The starting design is an antibody Fv that lies across helices and strands of its target, the iron-only hydrogenase system regulator from Eubacteriales. Structures and outcomes alike are predictions, with no measurements behind them.

Target: MENSVGGVVIVVENREKLAPRVNAILTEYGDLIVGRVGLPYREKNKYVITIVVDGDPDQVGAMVAKLEALGEIQVKVALSGMCNN

Starting design: VH: EVQLVQSGAEVKKPGASVKVSCKASGYSSNIRFPHWVRQAPGQGLEWIGGINRVYDLTKYRQKFQGRVTMTADTSTSTVYMELSSLRSEDTAVYYCARAYPQGSDSEGRHLLNVWGQGTLVTVSS VL: DVQVTQSPSSLSASVGDRVTITCRSSQSLVDSDGDNLLSWYLHKPGKAPQLLIYHSSLRASGVPDRFSGSGSGTDFTLTISSLQPEDFATYYCMQNGYGPYTFGQGTKVEIK

Backbone model:
Amino acid sequence: MENSVGGVVIVVENREKLAPRVNAILTEYGDLIVGRVGLPYREKNKYVITIVVDGDPDQVGAMVAKLEALGEIQVKVALSGMCNN
Amino acid sequence: EVQLVQSGAEVKKPGASVKVSCKASGYSSNIRFPHWVRQAPGQGLEWIGGINRVYDLTKYRQKFQGRVTMTADTSTSTVYMELSSLRSEDTAVYYCARAYPQGSDSEGRHLLNVWGQGTLVTVSS
Amino acid sequence: DVQVTQSPSSLSASVGDRVTITCRSSQSLVDSDGDNLLSWYLHKPGKAPQLLIYHSSLRASGVPDRFSGSGSGTDFTLTISSLQPEDFATYYCMQNGYGPYTFGQGTKVEIK
Repeated sequence: MENSVGGVVIVVENREKLAPRVNAILTEYGDLIVGRVGLPYREKNKYVITIVVDGDPDQVGAMVAKLEALGEIQVKVALSGMCNN
Repeated sequence: EVQLVQSGAEVKKPGASVKVSCKASGYSSNIRFPHWVRQAPGQGLEWIGGINRVYDLTKYRQKFQGRVTMTADTSTSTVYMELSSLRSEDTAVYYCARAYPQGSDSEGRHLLNVWGQGTLVTVSS
Repeated sequence: DVQVTQSPSSLSASVGDRVTITCRSSQSLVDSDGDNLLSWYLHKPGKAPQLLIYHSSLRASGVPDRFSGSGSGTDFTLTISSLQPEDFATYYCMQNGYGPYTFGQGTKVEIK
């Protein structure tokens, strides 16, 4: 199985409550993450985290599932297709 | 579960070079952000430098600039640190560490999560 | 370079005691997304350093609940709520908010 490269956008409704849980999940799957930008967008009362991933798409899926299970979080995934040479 | 296994102890004379290896094994063995830290006898921990393989950038603490080279070999899941022009004060235990991105910015702020067991390098006449 | 300074340099305590170690940074360690880029490590001779706390207050996987971290900005604290025989070690704080990464000088915790 080949690795996929892409982005995951995580929108958190209650940063104070949820950021520790989100950070724990991202740390558990840290091997997948090659870059990270977080923005506490206070005007909208949102916390937006964008991560770049490079790894097993099944593991990316497992991470996303754990994030979604927290509730009050929206997750969007964009993975590039595989390049078979 | 990732483990980092380092090469064995080395004894060197002043002026020589040493190359320490650090091999990752386990589930996810790619080392994208290797760092090196040392501890001289009776001293605390001292960061030496690290590689950001995503940006292809290497950073060294200024005191090591010009004497240290850090490299990575993806095919063997091994990273290396070479320190040249050794002095007696370079006697230390050298640790590799695998890091994750933790903070926001283009330079990457890394959490040093998993560490190797350490490699004793002794520099003596 | 950003300096981090630990207090105390050493302490002696009995099993069951509450232990508190402080770390002070010469600059604020809060990043743009509000996280404090300070971590705590446990180090025993002959062993790899072990991550205990990251983002000033988050416990690493497998670290017992008796370890906790607090603080923000420049002042941080590691607390061991009930010291166990396996907890005697040297503890280090480390900042990774600014290059080069820097460690505190260490706090040696000895069991009476």

Numbering is sequential along each chain. Binder residues are marked heavy or light, and all others are the target's. Heavy CDR-H3 runs along the surface from G30 to G38, while heavy R32 pairs with D54 and joins heavy F33 and heavy V54 around V34. The light chain covers the helical residues R15, P20, N23 and T27 and reaches G38 and Y47.

The first round evaluates light D33→E in CDR-L1, where the aspartate rests against G38 and Y47 and hydrogen-bonds to R15 through its backbone. The predicted effect on binding is favorable, and the variant becomes the working design. Glutamate keeps those contacts and adds a salt bridge to R36 and hydrogen bonds to Y47 and the G38 backbone. Its extra methylene probably brings the carboxylate within reach.

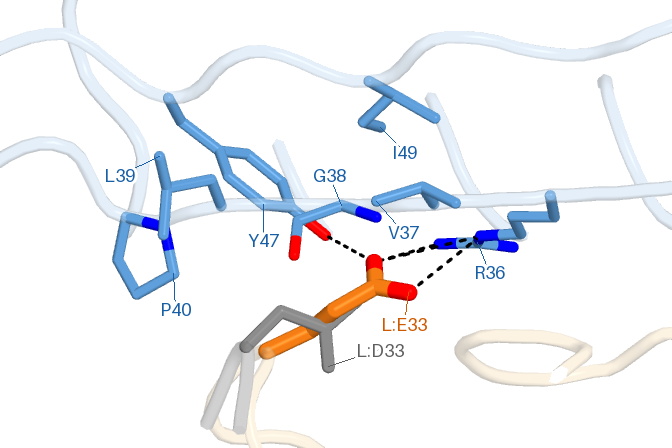
Light D33→E beside R36, G38 and Y47, with the old side chain gray, the new one orange and target residues blue. Throughout, dashed lines are the polar contacts of just the one model drawn; some don't hold up in repeat predictions, and the text doesn't count them.

Next the binder is altered by heavy V54→Y and heavy Q102→D, replacing a CDR-H2 valine against V34 and a CDR-H3 glutamine whose backbone bonds to R36. Its modelled grip loosens. Tyrosine keeps V34 and hydrogen-bonds to D54, but aspartate makes no lasting contact. That loss may outweigh the gain, although neither edit is tested alone.

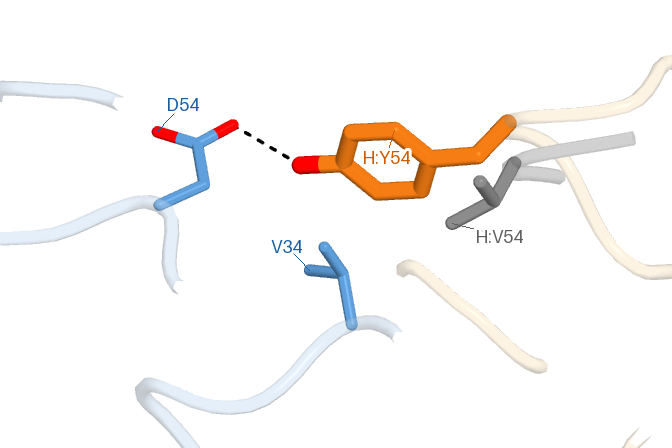
Heavy V54→Y with V34 and D54.

Heavy S104 skims R36 to G38, while light D35 forms a salt bridge with R15 and a hydrogen bond with N23. Swap in heavy S104→N and light D35→Q, and predicted binding ends up much like that of the working design, which stays. Asparagine bonds to the G38 backbone as light E33 loses that bond, and glutamine keeps N23 but gives up the salt bridge. Gains and losses may cancel.

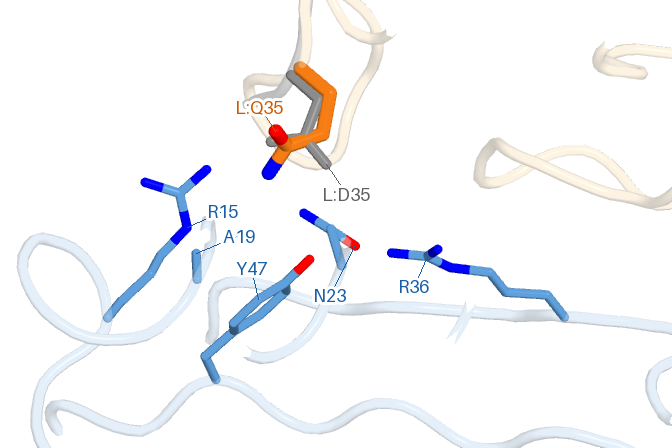
Light D35→Q with R15, N23 and R36.

Heavy S104→Y changes the same lightly engaged serine on its own. According to the prediction, this variant binds worse than the working design. Tyrosine meets V37 and makes a backbone-to-backbone bond with R36, so the contacts do not explain the decline; the ring may be too bulky here.

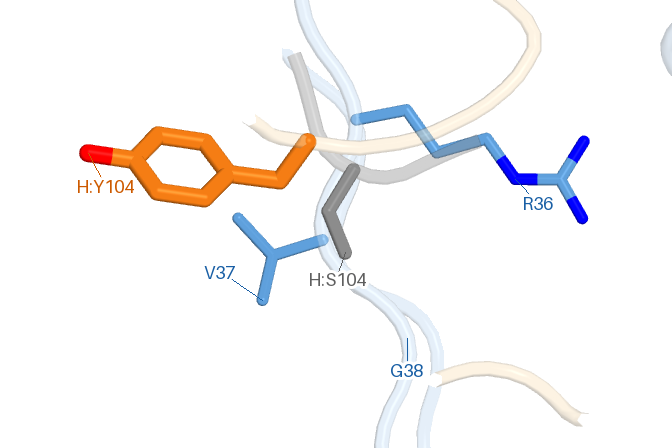
Heavy S104→Y with R36, V37 and G38.

Neighbouring heavy D105 only grazes R36. Once heavy D105→Q is made, the binder is expected to bind about as before, and the edit is set aside. Glutamine is equally peripheral, suggesting that the charge matters little, and light E33 again loses its bond to G38.

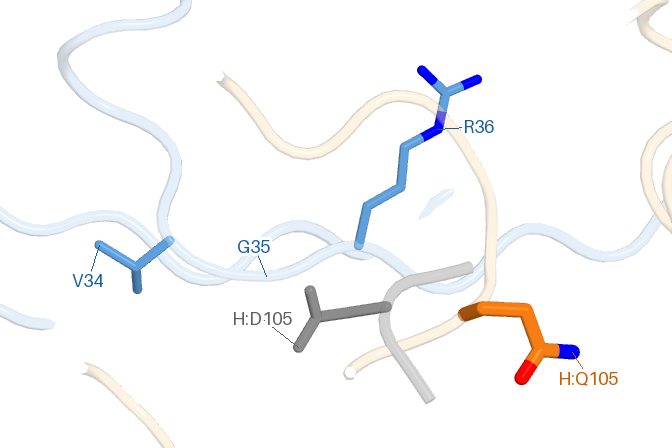
Heavy D105→Q with V34, G35 and R36.

Heavy G103→S adds a small side chain where glycine brushes R36. The edit makes the binder bind no differently in the model and is not kept. Serine remains marginal, and the bonds from heavy Q102 to R36 and light E33 to G38 lapse, apparently at little cost.

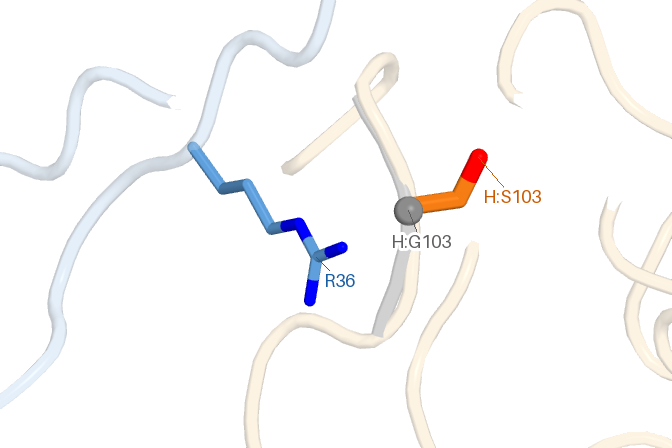
Heavy G103→S beside R36.

Heavy L111→I is evaluated at a CDR-H3 position in faint contact with T27, and the computed verdict is unfavorable. Isoleucine touches T27 just as faintly, but heavy P101 loses V34, heavy Q102 its bond to R36, and light E33 its packing against Y47. Branching nearer the backbone may shift the loop.

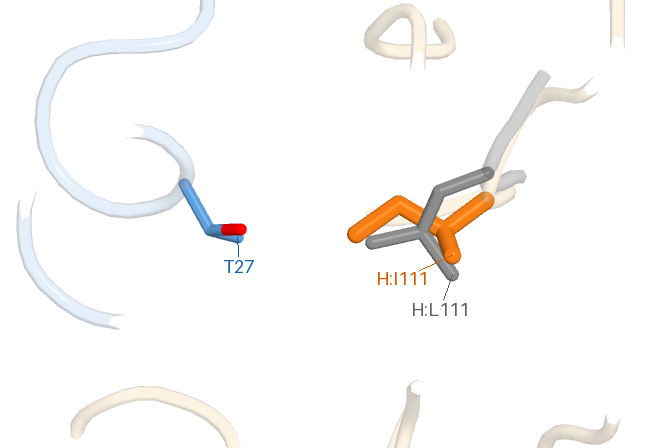
Heavy L111→I beside T27.

Light D35→S and light Y54→N alter the partner of R15 and N23 and a framework tyrosine lying against T27. The predicted grip weakens. Both smaller residues scarcely reach those partners, so the lost salt bridge, hydrogen bond and ring packing could each contribute.

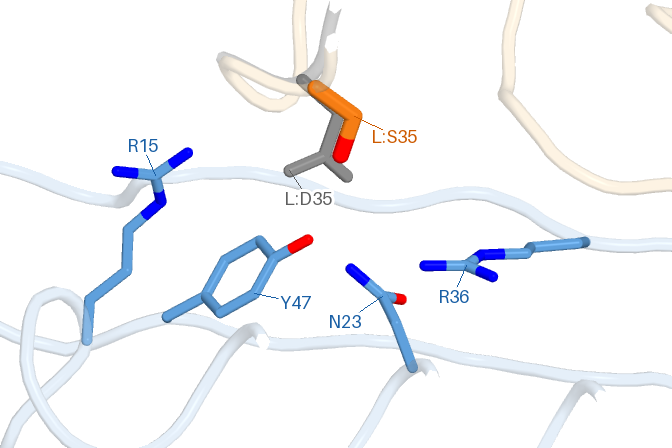
Light D35→S with R15 and N23.

In CDR-L2, light L58 sits against P20 and N23. Swap in light L58→W and the result is a weaker predicted binder. Tryptophan lies over A19 and P20, while light D35 loses its bond to N23, and light Y54 and light E33 lose packing against T27 and Y47, respectively. The large ring seems to unsettle the light chain's fit.

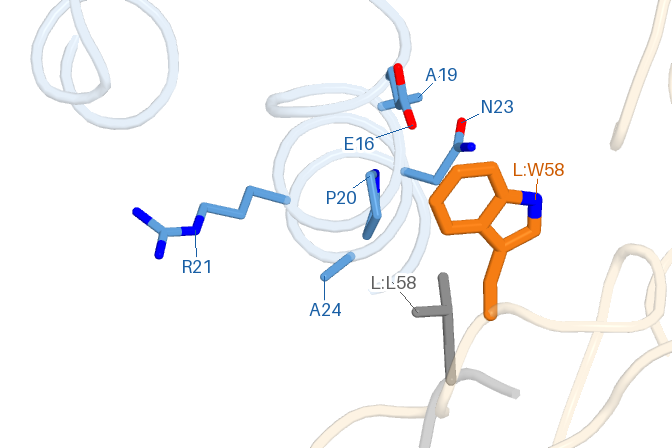
Light L58→W with A19, P20 and N23.

Heavy D105→G and light L58→F together replace the aspartate near R36 and that same leucine on P20 and N23. The prediction has this variant binding far worse than the working design. It cannot be placed reliably on the target, so no contacts can be read. A more flexible CDR-H3 and aromatic crowding at the helix are both possible causes.

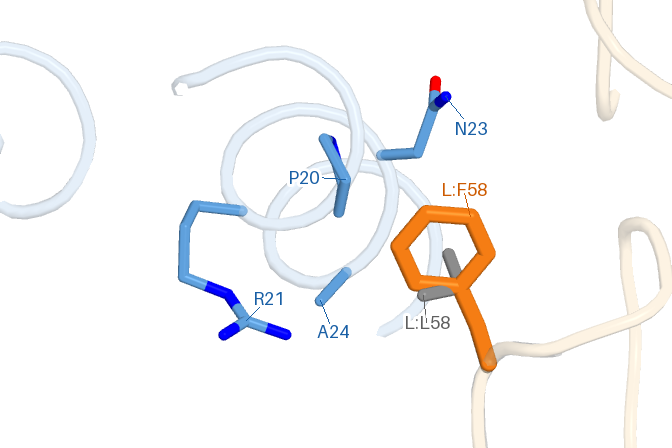
Light L58→F near P20 and N23, with the variant laid onto the earlier design's pose.

Heavy P101→I replaces a CDR-H3 proline resting on I33 and V34. With this edit, the binder is predicted to bind far more tightly, and it joins light E33 in the working design. Isoleucine keeps both contacts and extends to R36. A larger hydrophobic side chain probably covers the strand better, and release from proline's backbone constraint may also help.

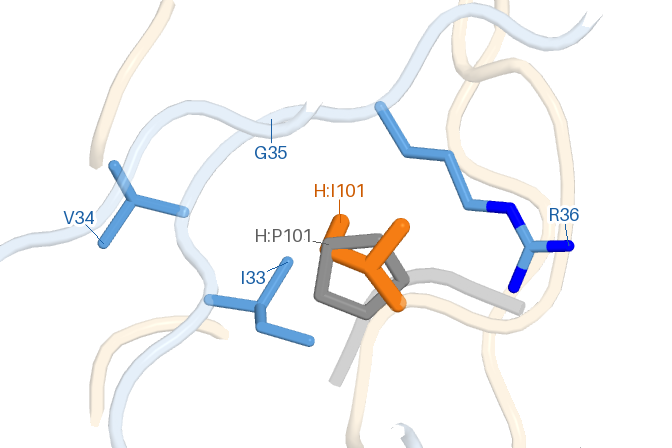
Heavy P101→I along I33, V34, G35 and R36.

Light S32→I and light E33→H change a serine at the edge of P40 and the glutamate bonded to R15, R36, G38 and Y47. Together they make computed binding far worse. Isoleucine only skims P40 and R42. Histidine retains the packing and the backbone bond to R15 but loses the salt bridge and the other hydrogen bonds, and heavy S104 loses a bond to G38. Removing the carboxylate is a likely cause, though it is not isolated.

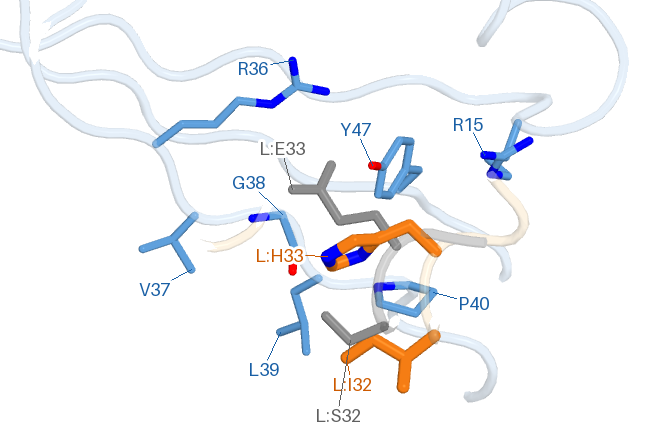
Light E33→H and light S32→I with R15, R36, G38, P40 and Y47.

Light Y54→H is evaluated at the framework contact with T27. The predicted effect is neutral, and tyrosine stays. Histidine still lies against T27, and light D35 gains a salt bridge to R36, so a smaller ring appears sufficient.

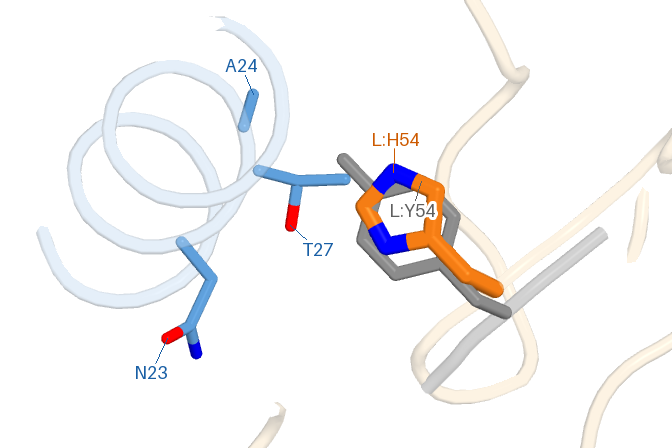
Light Y54→H with N23, A24 and T27.

The binder is then altered by heavy G103→L, at the glycine bordering R36. Its modelled hold slackens. Leucine adds no real contact, heavy I101 loses R36, and heavy S104 switches its bonding from G38 to R36. The loop seems to rearrange around the added bulk.

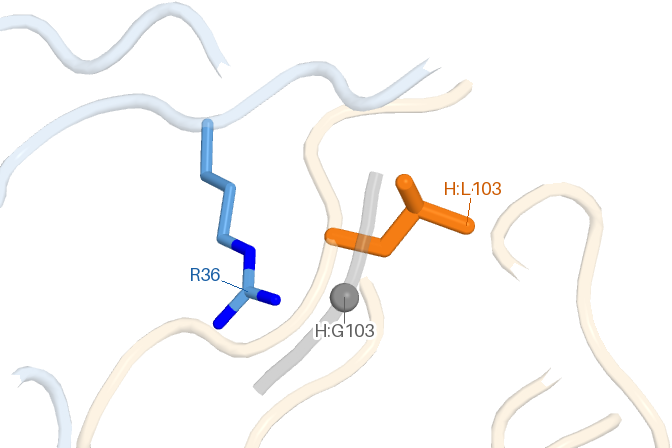
Heavy G103→L beside R36.

Light E33→Q and light Y54→L replace the glutamate paired with R36 and the tyrosine against T27. With both swapped in, the binder ends up far weaker in the prediction. Leucine keeps T27, and glutamine still bonds to R15 and Y47, but the salt bridge and the bond to G38 disappear. This again suggests that the charge matters, although the leucine may share responsibility.

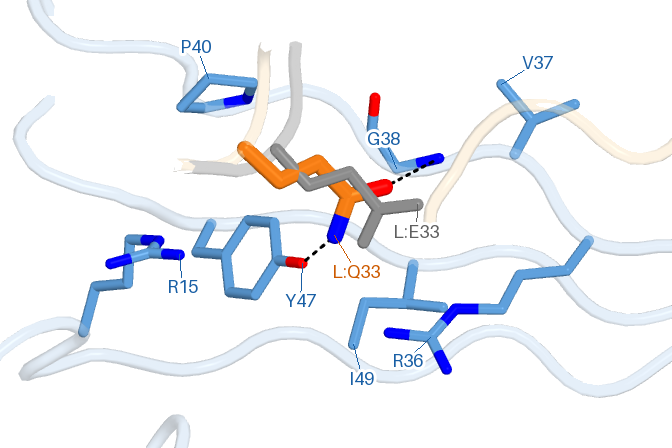
Light E33→Q with R15, R36, G38 and Y47.

Heavy G103→W puts an indole at the glycine that brushes R36. According to the prediction, the variant binds far worse than the working design. Tryptophan reaches V37 and G38, but heavy I101 and heavy Q102 lose their contacts with R36, and heavy S104 again trades G38 for R36. Across serine, leucine and tryptophan the cost grows with size, which suggests limited room.

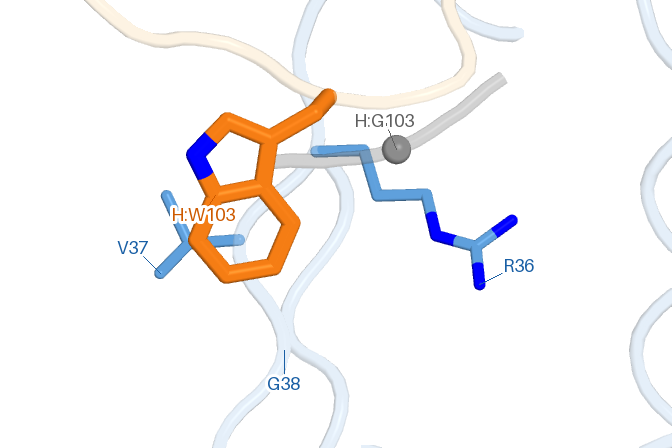
Heavy G103→W with R36, V37 and G38.

Heavy R98→H and light N96→P replace a CDR-H3 arginine salt-bridged to D31 and a CDR-L3 asparagine with no persistent target contact. Once both are made, the binder is expected to bind more tightly, and both are carried forward. Histidine hydrogen-bonds to D31, while proline makes no stable contact. Heavy I101 gains G35, but heavy F33 loses V34 and heavy Q102 its bond to R36. These contacts do not readily explain the improvement, and neither edit can be credited alone.

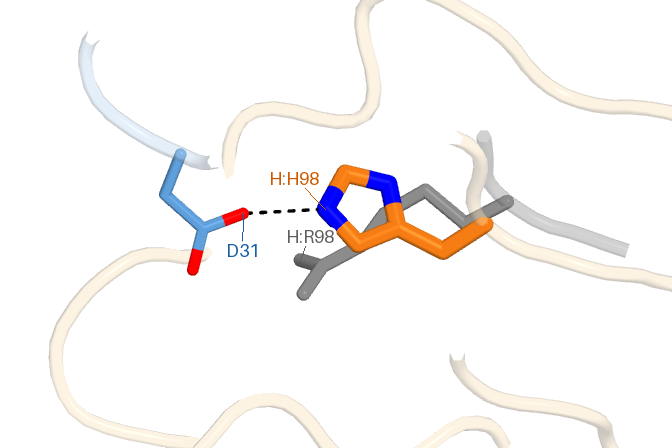
Heavy R98→H beside D31.

The best design overall carries light D33→E, heavy P101→I, heavy R98→H and light N96→P. Its interface is modelled with confidence, and it is predicted to bind far better than the start.

Final design: VH: EVQLVQSGAEVKKPGASVKVSCKASGYSSNIRFPHWVRQAPGQGLEWIGGINRVYDLTKYRQKFQGRVTMTADTSTSTVYMELSSLRSEDTAVYYCAHAYIQGSDSEGRHLLNVWGQGTLVTVSS VL: DVQVTQSPSSLSASVGDRVTITCRSSQSLVDSEGDNLLSWYLHKPGKAPQLLIYHSSLRASGVPDRFSGSGSGTDFTLTISSLQPEDFATYYCMQPGYGPYTFGQGTKVEIK

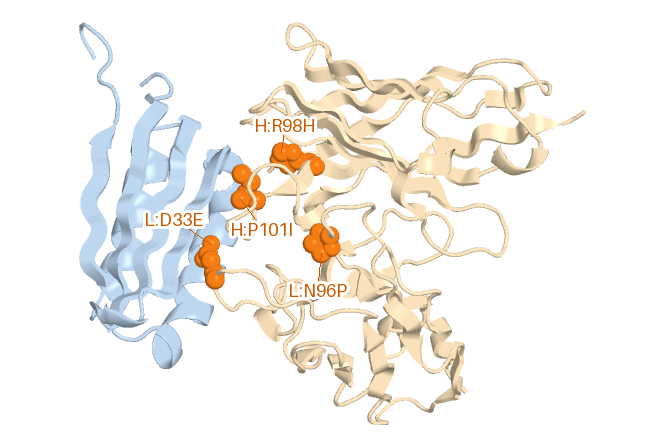
The final complex, with the target pale blue, the binder pale orange and side chains that differ from the start as orange spheres.

Against this target, the predictions favor a binder that engages the I33 to G38 strand with both chains. The clearest preferences are hydrophobic isoleucine at heavy 101, lying along I33 to R36, and glutamate at light 33, with the charge and reach to engage R36, G38 and Y47. Around them, the favored design keeps basic heavy R32 at D54, aromatic heavy Y100 at G30 and D31, acidic light D35 at R15, and a ring at light 54 against T27, where tyrosine or histidine serves. Heavy H98 and light P96 are supported only as a pair.

The predictions disfavor bulk at heavy 103, tyrosine at heavy 104, isoleucine at heavy 111, and variants that put an aromatic ring at light 58 or remove the carboxylate at light 33. They favor side chains that extend the existing fit over large ones that gain a contact at their neighbours' expense.